# Reading an antibody interface with acylphosphatase, variant by variant

The starting design was an antibody Fv, a paired VH and VL, and it had no reliably predicted way of sitting on its target, the acylphosphatase of Methanococcoides burtonii. All the structures and binding effects here were computed, not measured.

Target sequence: MNTTDDVSCAEIYVSGRVQGVYFRGFTQKTATSLGLMGYAQNLPDGRVKVVAQGKRSCISELLDHLHIGPELSNVECIEVGWMGLSDTFTDFFIKR

Starting design: VH: EVQLVQSGAEVKKPGSSVKVSCKASGYTFTDYIMHWVRQAPGQGLEWIGEIYPKIGVAKYNQKFKDRATLTVDKSTSTAYMELSSLRSEDTAVYYCARSLTRYYTTALEVWGQGTLVTVSS VL: DIQMTQSPSSVSASVGDRVTITCKASQSVRNFLAWYQQKPGKSPKLLIYKANNLASGVPSRFSDSGSGTDFTLTISSLQPEDFATYFCQQYNSLPWTFGGGTKVEIK

Folding the sequences together gives this model.
């Protein structure tokens, strides 16, 4: 009846050499394979914002992959805030 | 009870290496990033690096990247810091410290007791 | 590297005094700043994280104000157990860096 895992929404900020290195595409592919909804967005300050909604264990697994990143990236820091669930996500997309 | 217990004091000659251990207990070792910080006698604190035990990814202060190696043994919940090519200015107390939150770095909540490493002729 | 400059390097104070310690970053660290207390022969103890959050078990006489580059630790009424050295630390950008420390001594 109940899931074994809480549904959560995380607001994630990734710093380092993370733009122009396929980071958003890498994130989308990984999040989709984990059944997560949300988006990845380049920010004007050089960070990548990731919003991920789904099972808490799957968000944790996404974070593990974000620590590594795609081959050409260099991930320096990750920060995470938790936020309220959204009704509007139907997939994981790249947000302009 | 969350604890970090470090290996004992060491006396080393210049040019040698030291490997300090940090045994964790009372929490899920693989969920928290482990840091290494040193403090020379009467001095401030200096960050050496961090390691995420779940995936083995380490990040280093550039000052140490050619001499420091951070590793973990997940089966014993133990982190290691190895520092090579030791010099007298490496004389310090070396601390392991665990991040406050899971999965990414924040402030350092839990500290080991420290390991004095003395480098002398 | 972001340099963290603490002042004063030491302060002599009496029990009951209000003590302030400043920490200045060479560039913005937003609110990713922590304060630690260290007593002689002991490991540092986390007091404050993310600029204005008290760590578990830390008395309310400890507080922080500021953001960006300028931060102030305040001890509103100094207690005998508060004589120690205090360090700030930024965790906004690698490498993580600490201030030089402020020793709070009994007058």
């Amino acid at each position: 009846m109940n899931t074994t895992d809480d549904v959560s929404c995380a607001e994630i900020y990734v710093s380092g050499r993370v733009q122009g290195v396929y980071f958003r595409g890498f994130t989308q592919k990984t999040a989709t394979s984990l059944g997560l909804m949300g988006y990845a967005q380049n920010l004007p300050d050089g960070r990548v914002k990731v919003v991920a909604q789904g099972k808490r264990s799957c968000i944790s697994e996404l974070l593990d992959h974000l620590h590594i990143g795609p081959e050409l990236s260099n991930v320096e820091c990750i920060e995470v805030g938790w936020m309220g669930l959204s009704d509007t996500f139907t997939d994981f997309f790249i947000k302009r | 009870e969350v604890q970090l217990v470090q290996s004992g004091a060491e006396v080393k000659k210049p040019g040698s290496s030291v490997k300090v251990s940090c045994k964790a207990s009372g929490y899920t070792f693989t969920d928290y990033i482990m840091h290494w910080v040193r403090q020379a006698p009467g001095q401030g604190l200096e960050w050496i690096g961090e390691i995420y035990p779940k995936i083995g990814v380490a990040k280093y202060n550039q000052k140490f990247k050619d001499r420091a190696t951070l590793t973990v043994d997940k089966s014993t919940s133990t982190a290691y810091m190895e520092l090579s090519s030791l010099r007298s200015e490496d004389t310090a107390v070396y601390y392991c410290a665990r991040s406050l939150t899971r999965y990414y770095t924040t402030a350092l909540e839990v500290w080991g007791q420290g390991t004095l490493v003395t480098v002398s002729s | 590297d972001i340099q963290m400059t603490q002042s004063p390097s030491s302060v002599s104070a009496s029990v009951g005094d209000r003590v302030t310690i400043t920490c200045k970053a060479s560039q913005s660290v937003r609110n990713f700043l922590a304060w630690y207390q260290q007593k002689p022969g002991k490991s540092p103890k986390l007091l404050i994280y993310k600029a204005n959050n008290l760590a578990s078990g830390v008395p309310s006489r400890f507080s922080d104000s500021g953001s960006g580059t300028d931060f102030t630790l305040t001890i509103s009424s100094l207690q005998p157990e508060d004589f120690a050295t205090y360090f700030c630390q930024q965790y906004n950008s690698l490498p993580w860096t600490f201030g030089g420390g402020t020793k709070v001594e009994i007058k």

I write H: and L: for the binder's heavy and light chains, and residues without a prefix belong to the target. Numbering runs sequentially along each chain, not by an antibody scheme. Each variant was made from, and compared with, the parent sequence, meaning the best design at that point.

## The heavy-chain loops and the light-chain rim

Predicted affinity for the target after H:S99A: reduced. The mutation took the hydroxyl off a small residue at the start of CDR-H3. A serine there can help brace a loop through hydrogen bonds, but neither design could be placed reliably on the target, so I had no contacts to check that against.

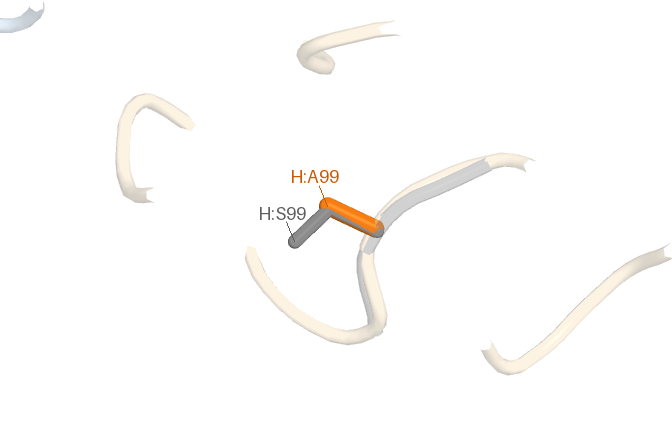
H:S99A, with the old binder laid onto the new pose, the old side chain gray and the new one orange; target residues, blue in these close-ups, are too distant to appear here. Dashes in these pictures mark polar contacts in a single prediction; the discussion ignores those that don't recur across predictions.

The H:Y103Q variant was predicted to bind the target less avidly than the parent sequence. Glutamine kept some hydrogen-bonding ability in the middle of CDR-H3 but gave up the broad, rigid face of the tyrosine. The ring may have mattered, though the pose was uncertain both before and after.

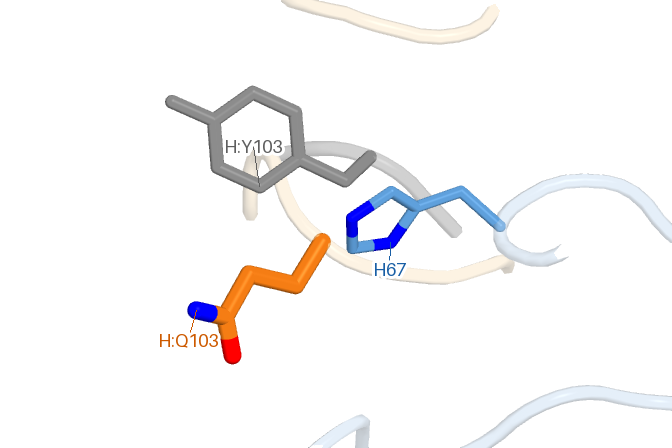
H:Y103Q beside target H67, with the old binder laid onto the new pose.

Here's my read on the prediction for H:K54H + H:Y104V: probably a loss in affinity. CDR-H2 traded a long, positive side chain for a shorter, mostly neutral one, while CDR-H3 traded an aromatic ring for a small branched group. With simultaneous changes and no dependable pose, I couldn't divide the blame.

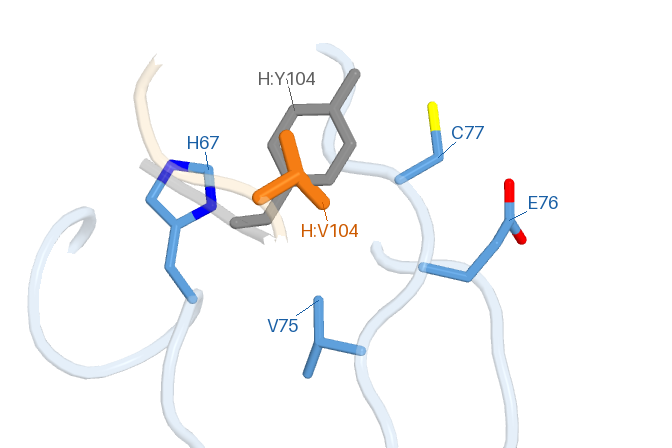
H:Y104V with target H67, V75, E76 and C77, the old binder overlaid on the new pose.

Computed affinity after H:Y104W: reduced. Tryptophan kept this CDR-H3 position aromatic, but it added bulk and lacked the phenolic hydroxyl. Apparently a large ring alone was no substitute for tyrosine. The binding geometry remained too uncertain to say why.

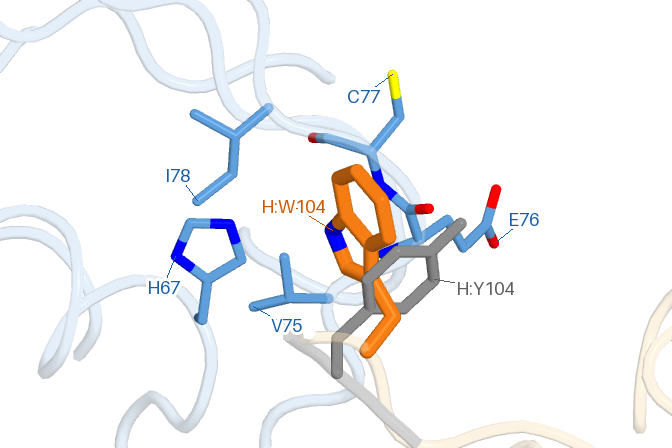
H:Y104W with target H67 and V75 through I78, the old binder overlaid on the new pose.

The L:R30D + L:N92V variant was expected to bind less avidly than the parent sequence. The first mutation reversed a charge in CDR-L1, and the second replaced a polar amide in CDR-L3 with a hydrophobic side chain. Either could have been responsible, and there was no trustworthy pose to help distinguish them.

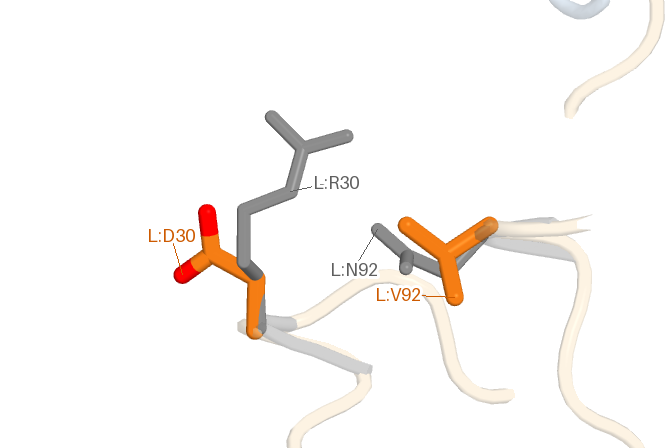
L:R30D + L:N92V, with the old binder laid onto the new pose and no target residue near enough to draw.

My read on H:K54H by itself: probably a loss in modelled affinity. This separated the CDR-H2 mutation from its earlier partner and showed that it was unfavorable even with H:Y104 intact. Lysine's charge or reach may have been useful, although this variant had no settled placement either.

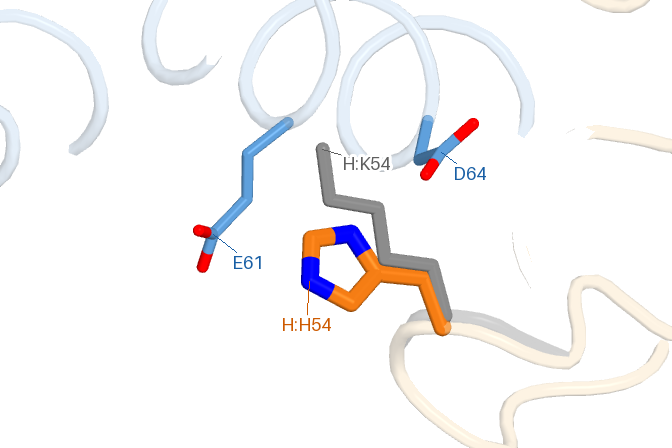
H:K54H near target E61 and D64, with the old binder superimposed on the new pose.

Predicted affinity following H:Y104T: lower. Threonine offered a hydroxyl without the ring, on a much shorter side chain, and the pose again stayed unresolved. Since tryptophan had also fallen short, as had valine in a pair, I suspected that tyrosine's particular size and shape suited this position. None of these mutations was carried forward, so the starting design remained the parent sequence.

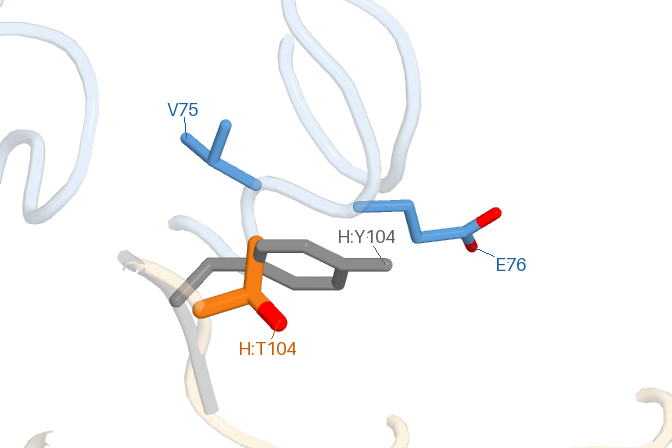
H:Y104T near target V75 and E76, with the old binder superimposed on the new pose.

## CDR-L1 and the base of CDR-H3

The H:L108I + L:F32N variant was predicted to bind far more avidly than the parent sequence, and both mutations were kept. Where the parent had lacked a dependable pose, this complex had one. L:N32, in CDR-L1, hydrogen-bonded to target E79, while H:I108, near the end of CDR-H3, made no consistent contact with the target.

An amide can donate a hydrogen bond to a carboxylate, which phenylalanine cannot do, so asparagine made chemical sense beside this acidic strand residue. However, a beta-branched isoleucine could also have changed how the base of CDR-H3 was supported. Neither mutation was tried alone, so the credit belonged to the pair.

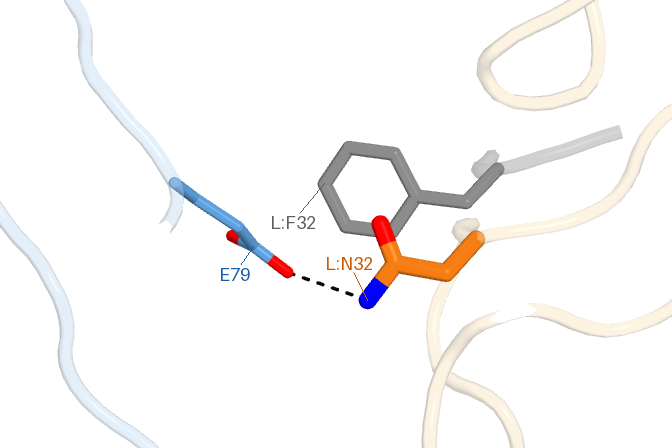
L:F32N shown with target E79.

My read on H:T106S: probably a gain in predicted affinity. Neither threonine nor serine held a steady contact with the target from this CDR-H3 position, so the contacts didn't explain the result. Removing a methyl group while keeping the hydroxyl may have let the loop settle more comfortably. H:S106 became part of the parent sequence.

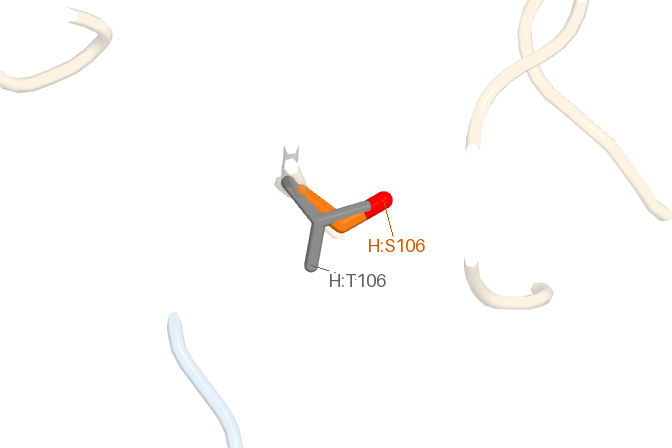
H:T106S, with no target residue close enough to be shown.

## The first half of CDR-L3

Modelled affinity after L:Y91V: reduced. Neither residue consistently touched the target, yet the contacts of CDR-H3 shifted. H:Y104 came to rest against target E79 and gained a hydrogen bond to the backbone of V80. Meanwhile H:T105 lost its packing against target C77 and its hydrogen bonding to I78, including the main-chain pairing.

My inference was that the bulky L:Y91 helped hold CDR-H3 in position along the target strand, and that the new contacts were a poor trade for that pairing. A residue can shape an interface without touching the target. The tyrosine stayed.

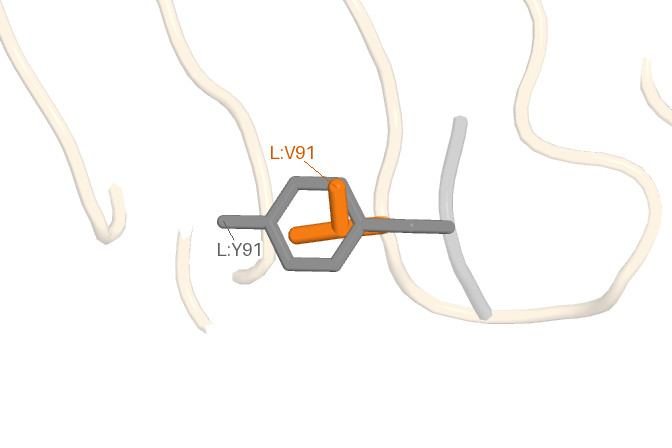
L:Y91V, with no target residue within drawing distance.

The L:S93K variant was expected to bind about as well as the parent sequence. Serine had only grazed target E76, and lysine did the same. A positive charge near a glutamate looks attractive on paper, but no salt bridge appeared, perhaps because the flexible lysine could remain in water at little cost. The mutation was not carried forward.

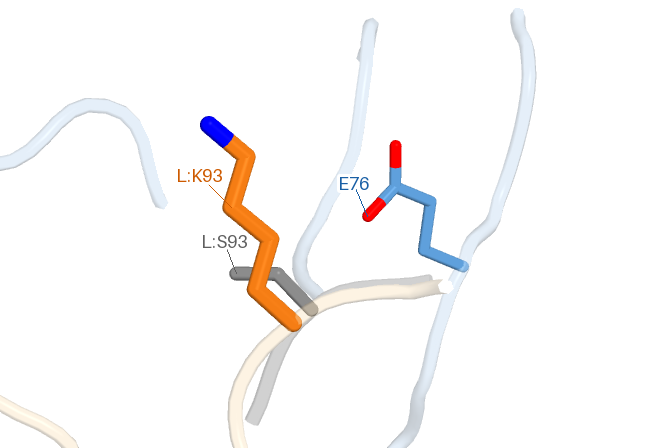
L:S93K next to target E76.

## The basic residues of CDR-H2 and CDR-L1

Here's how I read H:K59N: probably a large loss in computed affinity. In the parent, this CDR-H2 lysine hydrogen-bonded to the backbone of target V75 and E76, where a loop runs into the strand. With asparagine, the binder could no longer be placed with confidence.

Lysine carries a charged donor on a long, flexible arm, which suits reaching exposed backbone carbonyls. Asparagine can donate hydrogen bonds too, but it is neutral and was probably too short to span the gap. H:K59 was retained.

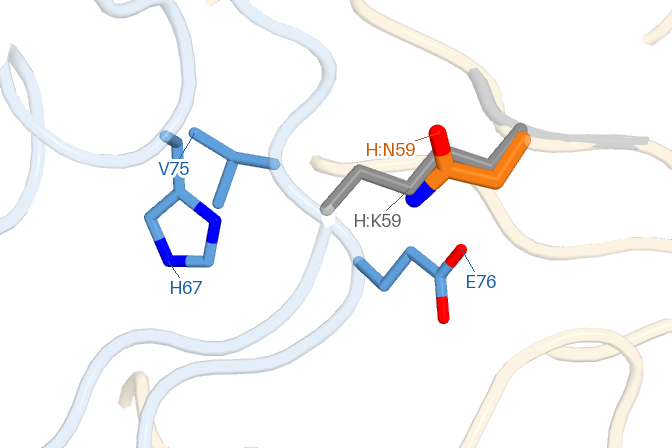
H:K59N with target H67, V75 and E76, the variant laid onto the earlier design's pose.

Predicted affinity for the target after L:R30L: sharply reduced. The CDR-L1 arginine had formed a salt bridge with target E79 and lain against target R47, whereas leucine made no lasting contact.

Having like charges so close might look like a flaw. Arginines can stack through their flat guanidinium groups, though, especially with a carboxylate nearby to offset the repulsion. Leucine removed that repulsion along with the packing and the salt bridge, which were apparently worth much more. The parent kept L:R30.

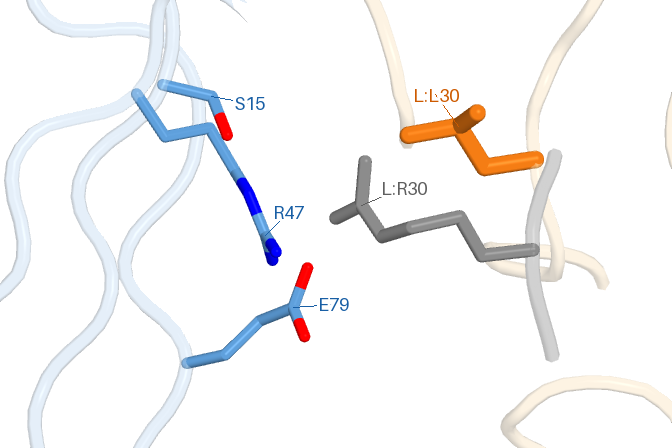
L:R30L with target S15, R47 and E79.

## CDR-L3 beside target E76 and C77

The L:W96Y variant was predicted to bind more avidly than the parent sequence. Tryptophan had rested against target C77, while tyrosine instead hydrogen-bonded to the backbone of E76. Elsewhere, H:I55 lost its contact with target H67, and H:K59 gave up its own bond to the E76 backbone.

In effect, the light chain took over that backbone contact from the heavy chain. Tyrosine may have suited the spot because it retained an aromatic body while presenting a hydroxyl at its tip. The mutation was carried forward.

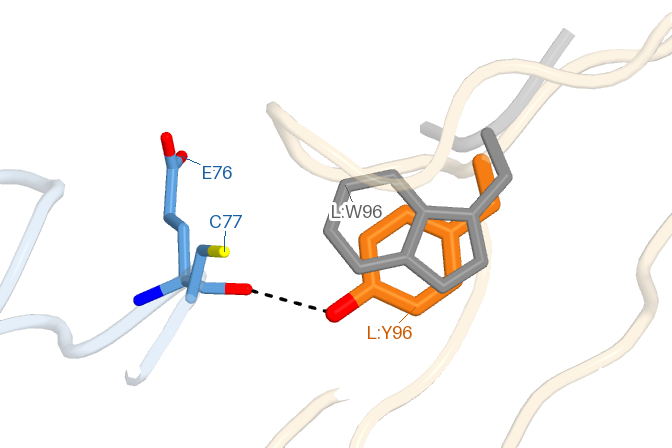
L:W96Y alongside target E76 and C77.

My read on L:L94N + L:Y96L: probably a large drop in predicted affinity. L:N94 still lay against target E76, as the leucine had, but L:L96 lost the backbone hydrogen bond and had no steady contact in its place. H:T105 also stopped packing against target I78. New packing of H:K59 against V75 and E76, plus a regained hydrogen bond from L:N32 to E79, evidently did not compensate.

Losing the tyrosine's ring and hydroxyl was a plausible cause, but the more polar residue at L:94 could have contributed as well. Neither mutation was kept.

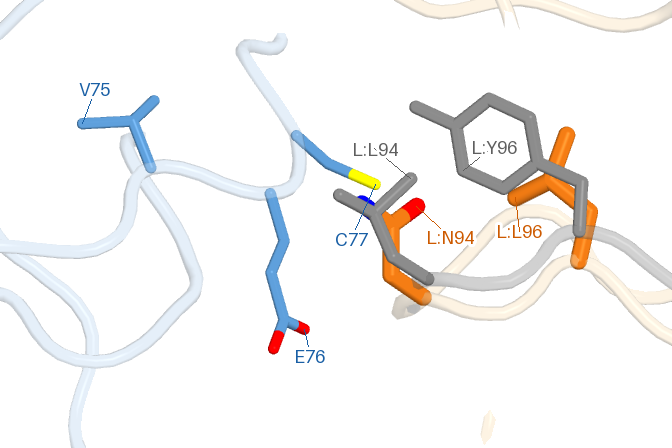
L:L94N + L:Y96L with target V75, E76 and C77.

## The interface as a whole

The best design overall carried H:T106S + H:L108I + L:F32N + L:W96Y. It was predicted to bind far better than the starting design, and its interface was modelled with confidence.

Final design: VH: EVQLVQSGAEVKKPGSSVKVSCKASGYTFTDYIMHWVRQAPGQGLEWIGEIYPKIGVAKYNQKFKDRATLTVDKSTSTAYMELSSLRSEDTAVYYCARSLTRYYTSAIEVWGQGTLVTVSS VL: DIQMTQSPSSVSASVGDRVTITCKASQSVRNNLAWYQQKPGKSPKLLIYKANNLASGVPSRFSDSGSGTDFTLTISSLQPEDFATYFCQQYNSLPYTFGGGTKVEIK

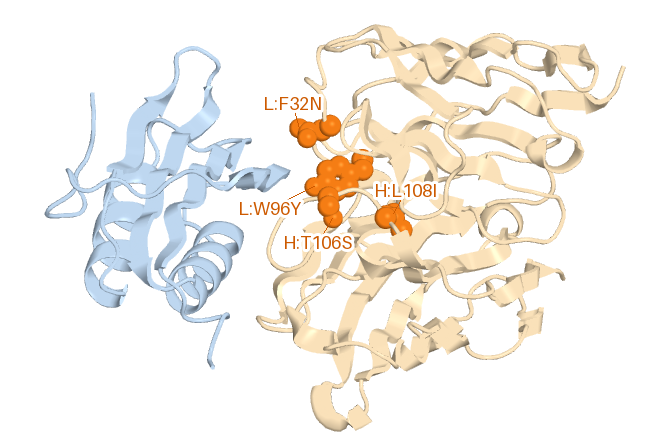
The whole final complex, with the target pale blue, the binder pale orange and the side chains that differ from the start as orange spheres.

Against the target helix, H:Y52 hydrogen-bonded to D64 and leaned on D64 and H67, while H:K54 formed a salt bridge with D64. H:I55 and H:V57 covered I68. H:Y103 lay against S60 and used its backbone to hydrogen-bond to H67.

Along the target strand, H:Y104 packed against I78 and V80, and H:T105 touched C77 and I78 while pairing with the I78 backbone. H:K59 and L:Y96 bonded to the backbones of V75 and E76 respectively, with L:L94 resting against E76. Target E79 now made its salt bridge with L:K50, and its earlier links to L:N32 and L:R30 were absent. L:R30 hydrogen-bonded to S15 and still lay against R47.

For a binder to this site, the predictions favored long, basic side chains at H:59 and L:30, where single replacements were especially costly, and tyrosine at L:96 to reach the target backbone. They also favored lysine at H:54 and tyrosines at H:103 and H:104, although those comparisons came before a reliable pose existed. Behind the contacts, they preferred tyrosine at L:91, serine at H:106, and H:I108 together with L:N32. The things to avoid, on the same predicted evidence, were shortening or neutralizing those basic residues, swapping those tyrosines for smaller side chains (or tryptophan at H:104 and L:96), and disturbing the fit of H:T105 against target I78.